# Designing a minibinder against an antibiotic biosynthesis monooxygenase

The binder covers a surface of an alphaproteobacterial antibiotic biosynthesis monooxygenase where a helical stretch, bearing aromatic and basic side chains, lies beside strands and loops. The binder has 93 residues and meets this surface with two helices and nearby loops. All structures and binding effects described here are computed, and none is measured.

Target sequence: MYIAMNRFKVIKGMEAEFEEVWRNRPRNLHEMEGYVSFNLLKGATAEDHTLYSSHTVWQTQENFVAWTKSQQFRDSHKGAGDRKPMFLGHPNFEGFESVEGVG

Starting binder sequence: MRKLTKKESYEYAKEIAEILNEEKEDDVDEFMVVNLIQISAMLAGGKATPIQIKEEIPEKLKEERAVAELEGNVLTEQVRLGKKVYEMKIELQ

Predicted complex (target, then binder):
């Protein structure tokens, strides 16, 4: 399996607003071949931010790559999410492949 | 995870640039741009610079929103959004 994580350093005090944007954002991931699951994860609070990550699971890396080129990808990134900053800097993307026989 | 070859990395970056160039101005935002550039670097598996944000627009980005160039082993991706240019350089192995 391939796991895509996109990390956000959410400005302290904007957690509820950030979560609401994601709660209301249309996601067409279920239309994509090899989609398994999606979750928004809340992490620890640091000095100037709270860490969040999207967590998307795909059957294969090729399924993920096809998604990055899709209209569904672009549609999920459109909208009012950029009208005011809710996180420090820019998001940080990380990808992981499950290790065979571990898990 | 399978790392893209040098050729595949350049082809992915060019395809992303073509997609961004075909989108309407209002349909491209910073989140989309940053994510696509970071995904390109991660798939390539090379040594990437942090994303640089520049306010000087080079001539090639006056006609196109996005450009991907490979010179030797260095893949450069640049995307203009408003008055800013988002740039990443990836040293491919």

Each trial edits the working design, the best binder so far, and is compared with it.

## The second helix and its neighbours

Trial 1 changes Glu23 to Phe and Ile39 to Thr, which is expected to hurt. Binder Phe23 still lies against target Arg74 but cannot form the salt bridge. Ile39 touches target Phe64, Thr68, Phe73 and Phe93, whereas the smaller, polar Thr reaches only Phe64, probably leaving this hydrophobic pocket underfilled.

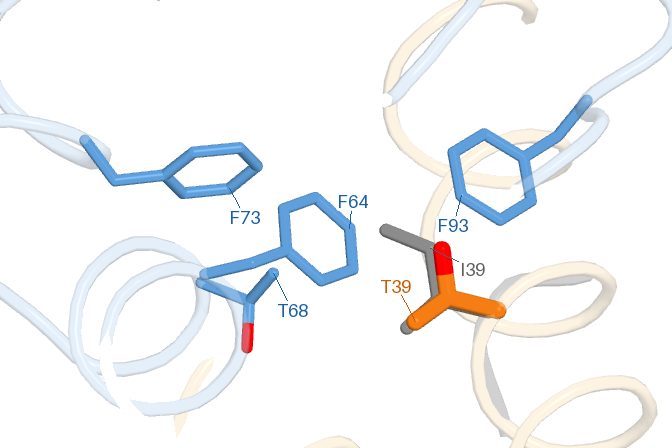
Ile39 to Thr beside target Phe64, Thr68, Phe73 and Phe93, with the old side chain gray, the new one orange and target residues blue. Here and below, any dashes link polar atoms that lie close in one sampled model; some don't hold up in repeat predictions, and the text doesn't count them.

In trial 2, Ile16 to Phe with Gln38 to Asn is predicted to be harmful. Binder Gln38 hydrogen-bonds to target His90 and the backbone of Pro91 and Phe93; the shorter Asn keeps only the Pro91 bond. Position 16, already marginal, makes no lasting target contact as Phe.

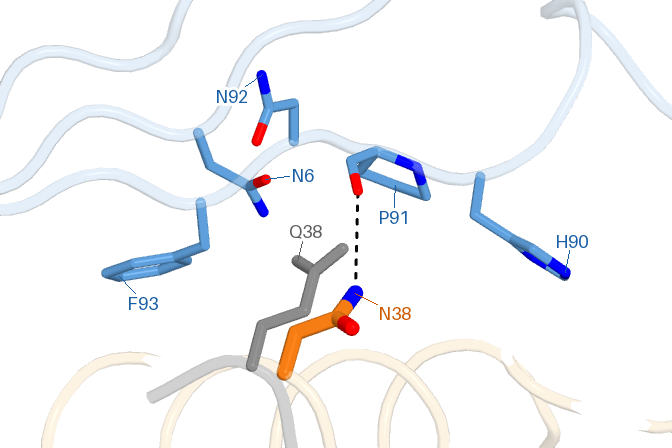
Gln38 to Asn near target His90, Pro91 and Phe93.

Trial 3, Glu30 to Asp with Leu43 to Met, is expected to hurt. Binder Met43 rests on target Val65 as Leu does, and Asp30 only grazes target Asp82. Binder Gln38 loses its packing against target Phe93, but the contacts offer no clear explanation.

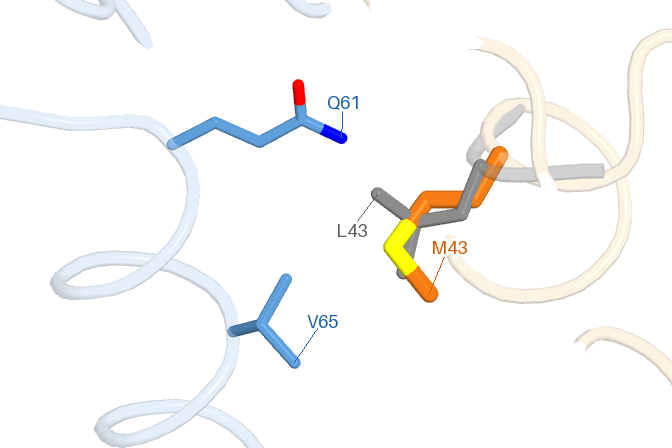
Leu43 to Met beside target Gln61 and Val65.

Glu15 to Tyr and Gln38 to His, in trial 4, are predicted to be harmful. Binder Tyr15 trades a salt bridge with target Lys69 for a hydrogen bond to its backbone. His38 gives up all of glutamine's hydrogen bonds, perhaps because its rigid ring cannot follow the strand edge.

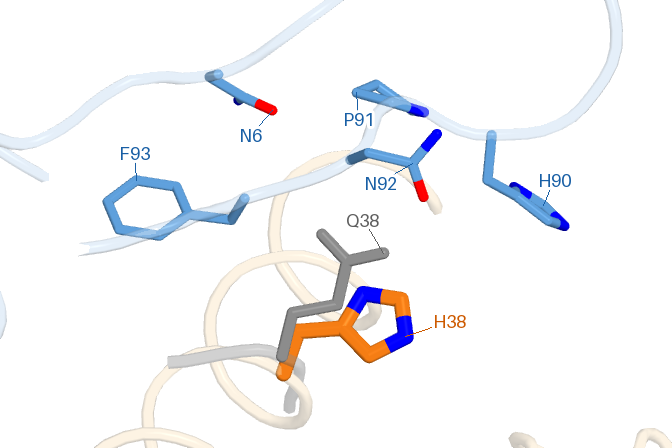
Gln38 to His near target His90, Pro91 and Phe93.

Trial 5 pairs Arg2 to Asn with Ile39 to Phe and is expected to make little difference. Binder residue 2 bonds to target Gln61 through the backbone, with either side chain. Phe39 keeps the pocket contacts and adds target Trp67, while binder Met1 loses its hold on target Tyr2 and Glu97. The pocket apparently has room for a ring.

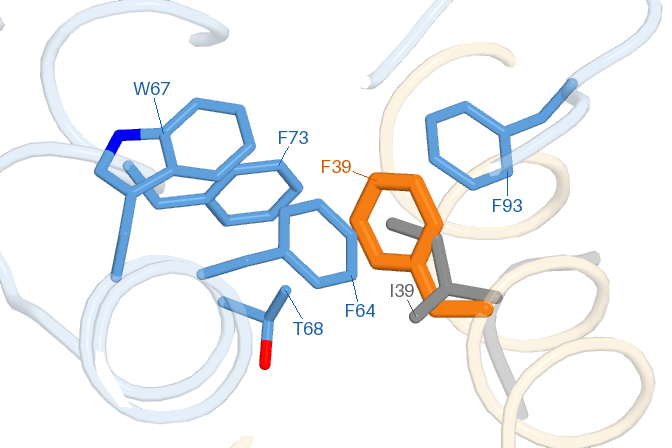
Ile39 to Phe among target Phe64, Trp67, Thr68, Phe73 and Phe93.

In trial 6, Phe31 to Asn with Gln38 to Val is predicted to be helpful. Binder residue 31 exchanges packing on target Phe8, His77 and Pro91 for a hydrogen bond to the His77 backbone and contact with Ala80. Val38 replaces hydrogen bonds with nonpolar contact against target His90 and Phe93. Neither edit can be credited alone, and both enter the working design.

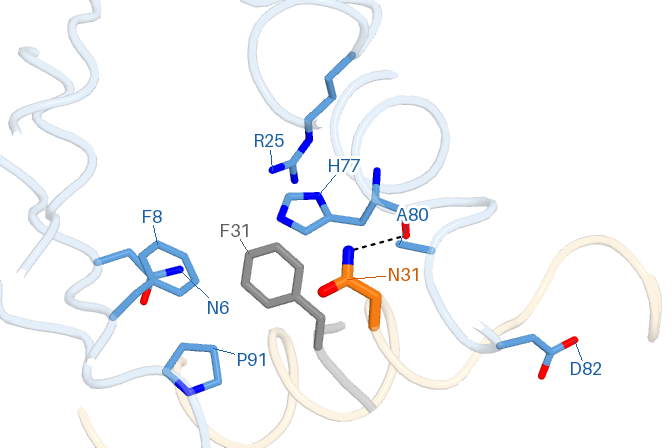
Phe31 to Asn near target Phe8, His77, Ala80 and Pro91.

Trial 7 changes Met1 to Trp and Ile39 to Val, and is expected to hurt greatly. The variant cannot be placed reliably on the target, so its contacts are unknown. A bulky Trp may fit poorly where Met1 meets target Tyr2, Gln61 and Gly95, or Val may underfill the pocket.

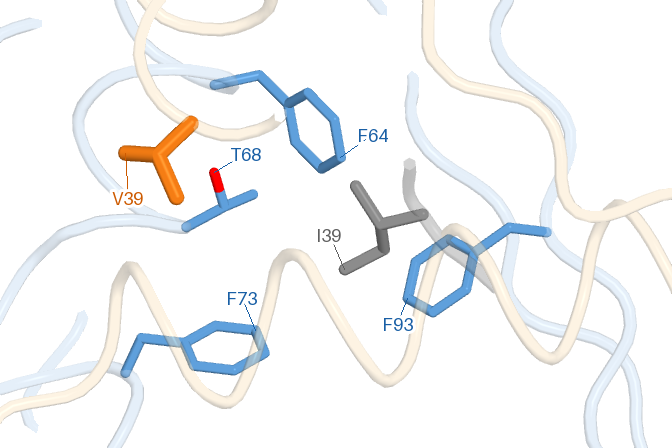
Ile39 to Val, laid onto the earlier design's pose, beside target Phe64, Thr68, Phe73 and Phe93.

Val38 to Gln with Met42 to Ser, in trial 8, is expected to help. The restored binder Gln38 again bonds to the backbone of target Pro91 and Phe93. Ser42 keeps methionine's contact with target Phe93 but loses Phe64. A smaller residue one helical turn away may let Gln38 settle against the strand, although neither edit is tested alone. Both are carried forward, alongside Asn31.

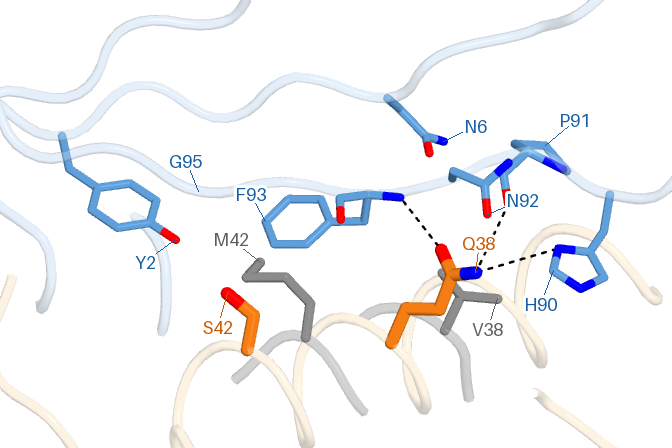
Val38 to Gln and Met42 to Ser near target Tyr2, Pro91, Phe93 and Gly95.

## The basic patch and the aromatic surface beside it

Trial 9, Asp27 to Trp with Ser42 to Ile, is predicted to be harmful. Binder Trp27 lies against target Arg74 and Lys78 but forfeits the Lys78 salt bridge. Ile42 gains no partner beyond target Phe93, and binder Ile39 loses target Phe73, so the added bulk may disturb the helix's seating.

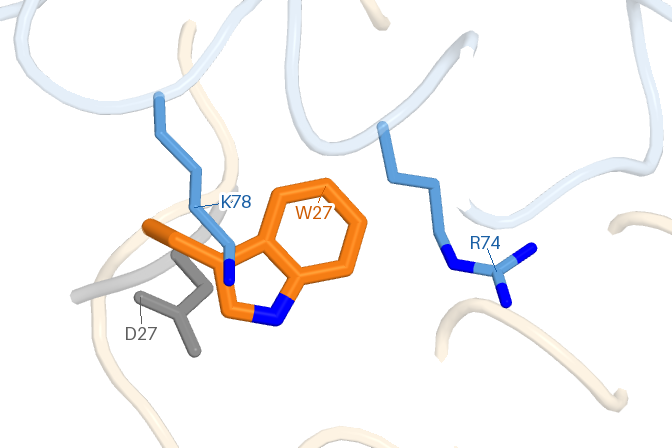
Asp27 to Trp beside target Arg74 and Lys78.

In trial 10, Glu15 to Lys and Glu23 to Lys are expected to hurt severely. Both binder residues keep their packing, but the salt bridges to target Lys69 and Arg74 disappear, and Lys23 puts positive charge close to Arg74. Repulsion from this basic patch is a likely cause.

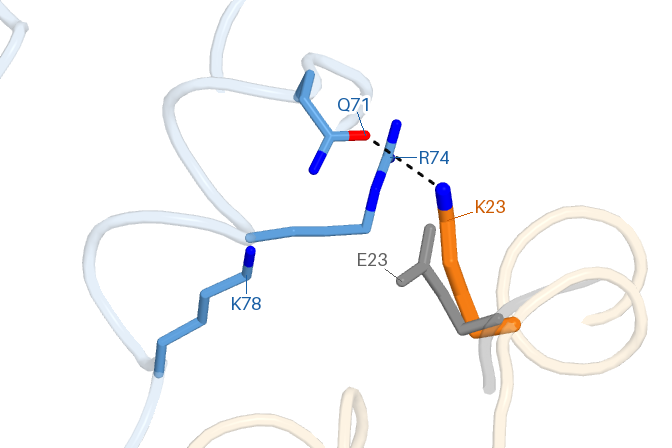
Glu23 to Lys near target Gln71, Arg74 and Lys78.

Trial 11 combines Gln38 to Asn with Ile39 to Tyr and is predicted to be harmless. Binder Asn38 again bonds only to the target Pro91 backbone, while Tyr39 fills the pocket and reaches target Trp67. The extra packing may offset the shorter amide. With no gain, the working design stays.

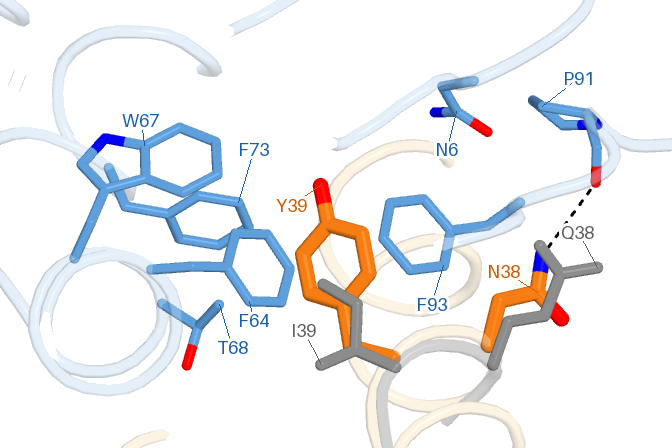
Ile39 to Tyr and Gln38 to Asn near target Phe64, Trp67, Phe73, Pro91 and Phe93.

Arg2 to Lys with Asn31 to Tyr, in trial 12, is expected to have little effect. Binder Lys2 retains the backbone bond to target Gln61. Asn31 now only brushes the target, whereas Tyr packs against target Phe8, His77 and Pro91. These added contacts bring no evident benefit, suggesting that position 31 needs no ring.

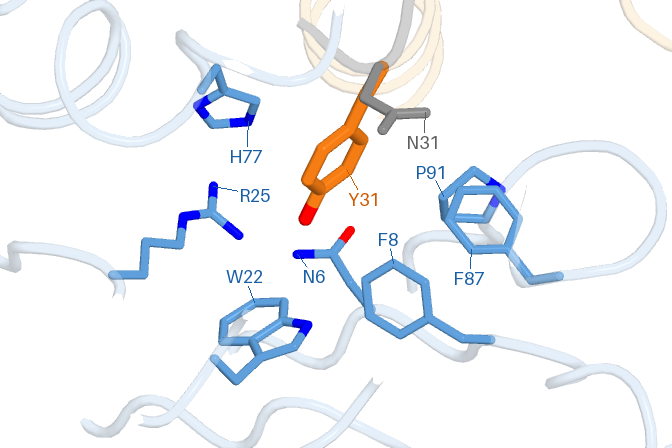
Asn31 to Tyr near target Phe8, His77, Phe87 and Pro91.

Trial 13, Met1 to Lys with Asp27 to Arg, is predicted to be neutral. Binder Lys1 leaves target Tyr2 but keeps the backbone bond to Glu97. Arg27 sits near the like charge of target Lys78, yet forms a salt bridge with target Asp75, which may compensate.

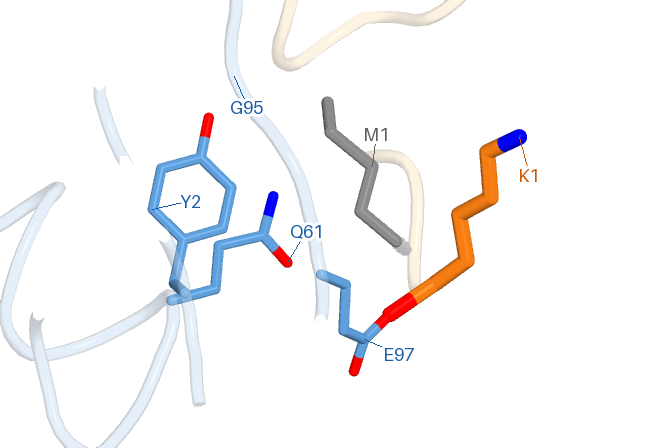
Met1 to Lys near target Tyr2, Gln61, Gly95 and Glu97.

## Along the target's helical face

Ile39 to Val and Leu43 to Ser, in trial 14, are predicted to be very harmful. Binder Val39 no longer reaches target Phe73. Ser43 hydrogen-bonds to target Gln61 but abandons leucine's packing on Gln61 and Val65. Shrinking both neighbours probably loosens the hydrophobic centre, and contacts from binder Met1, Arg2 and Asp27 are lost too.

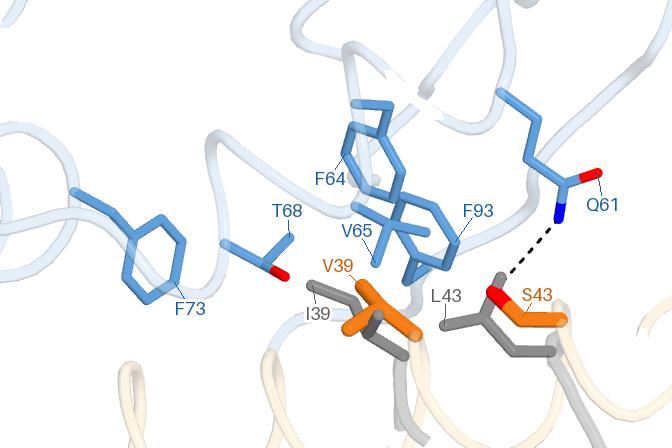
Ile39 to Val and Leu43 to Ser near target Gln61, Val65, Phe73 and Phe93.

Trial 15 changes Glu15 to Ala and Ile19 to Leu, and is expected to be harmless. Binder Leu19 preserves the packing on target Lys69 and Arg74. Ala15 scarcely reaches Lys69, so that salt bridge appears dispensable here.

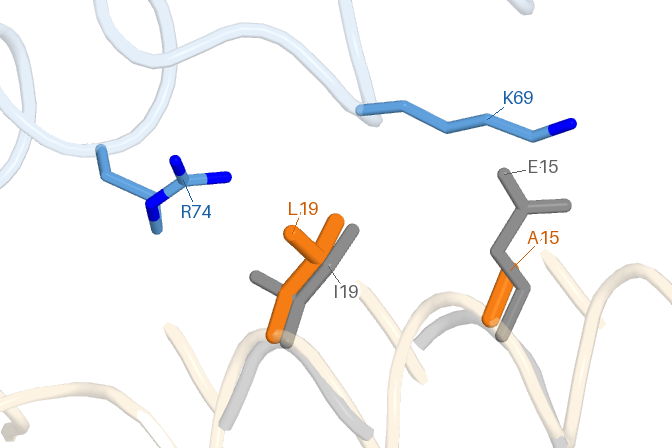
Ile19 to Leu and Glu15 to Ala beside target Lys69 and Arg74.

In trial 16, Glu23 to Met with Glu63 to Asn is predicted to leave binding much the same. Binder Met23 keeps contact with target Arg74 without a salt bridge, and binder position 63 has no lasting target partner in either form. Losing this charge seems easier to tolerate than the paired reversals of trial 10.

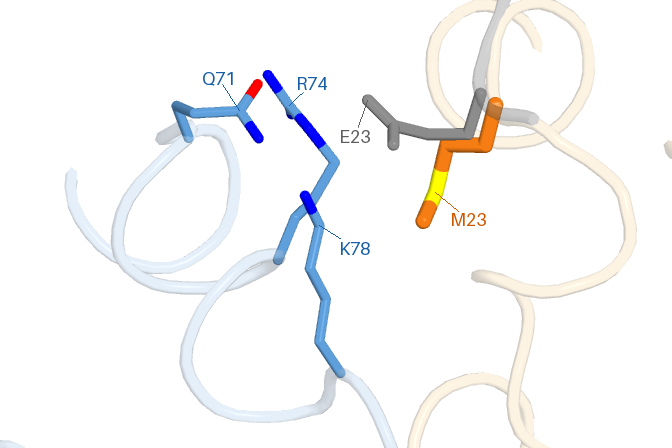
Glu23 to Met near target Gln71, Arg74 and Lys78.

Trial 17, Tyr12 to Gln with Leu36 to Ile, is expected to hurt greatly. Binder Tyr12 packs against target Val65 and Lys69 and hydrogen-bonds to Thr68; Gln only skims Val65 and Lys69. Because Ile36 retains contact with target Phe73, the missing tyrosine is the likelier cause, though it is not isolated.

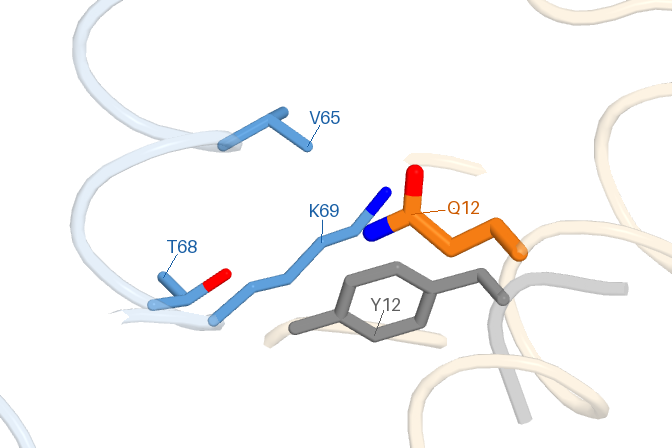
Tyr12 to Gln beside target Val65, Thr68 and Lys69.

## What the target wants

The best design comes from trial 8 and differs from the start by Phe31 to Asn and Met42 to Ser. It is predicted to bind far better than the starting binder, with a confidently modelled interface.

Final binder sequence: MRKLTKKESYEYAKEIAEILNEEKEDDVDENMVVNLIQISASLAGGKATPIQIKEEIPEKLKEERAVAELEGNVLTEQVRLGKKVYEMKIELQ

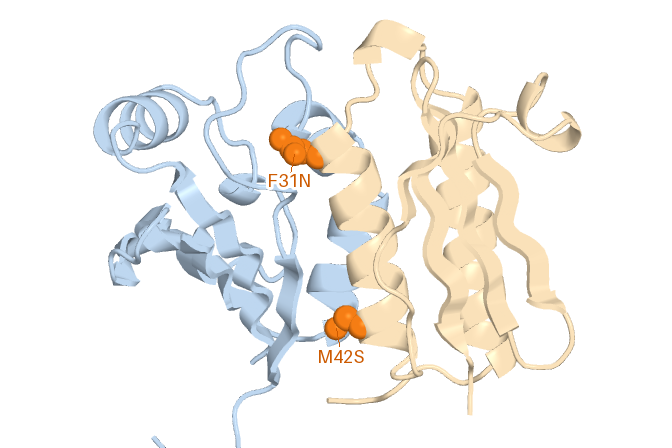
The final complex, with the target pale blue, the binder pale orange and side chains that differ from the start as orange spheres.

Because edits come in pairs, preferences at single positions are inferences. The predictions favor a hydrophobic centre, with Ile or an aromatic ring at binder position 39 filling the pocket of target Phe64, Thr68, Phe73 and Phe93. Beside it, they favor binder Leu43 against target Val65 and binder Tyr12 across target Val65, Thr68 and Lys69. Along the strand edge, they favor binder Gln38, whose amide reaches the backbone of target Pro91 and Phe93, together with a small Ser42. Binder position 31 accepts Asn or Tyr.

Facing target Lys69 and Arg74, binder positions 15 and 23 suit Glu, although Ala15 and Met23 are each tolerated. The predictions argue against making both positions positive, shrinking position 39 to Val or Thr, or replacing Tyr12 or Leu43 with a smaller polar side chain.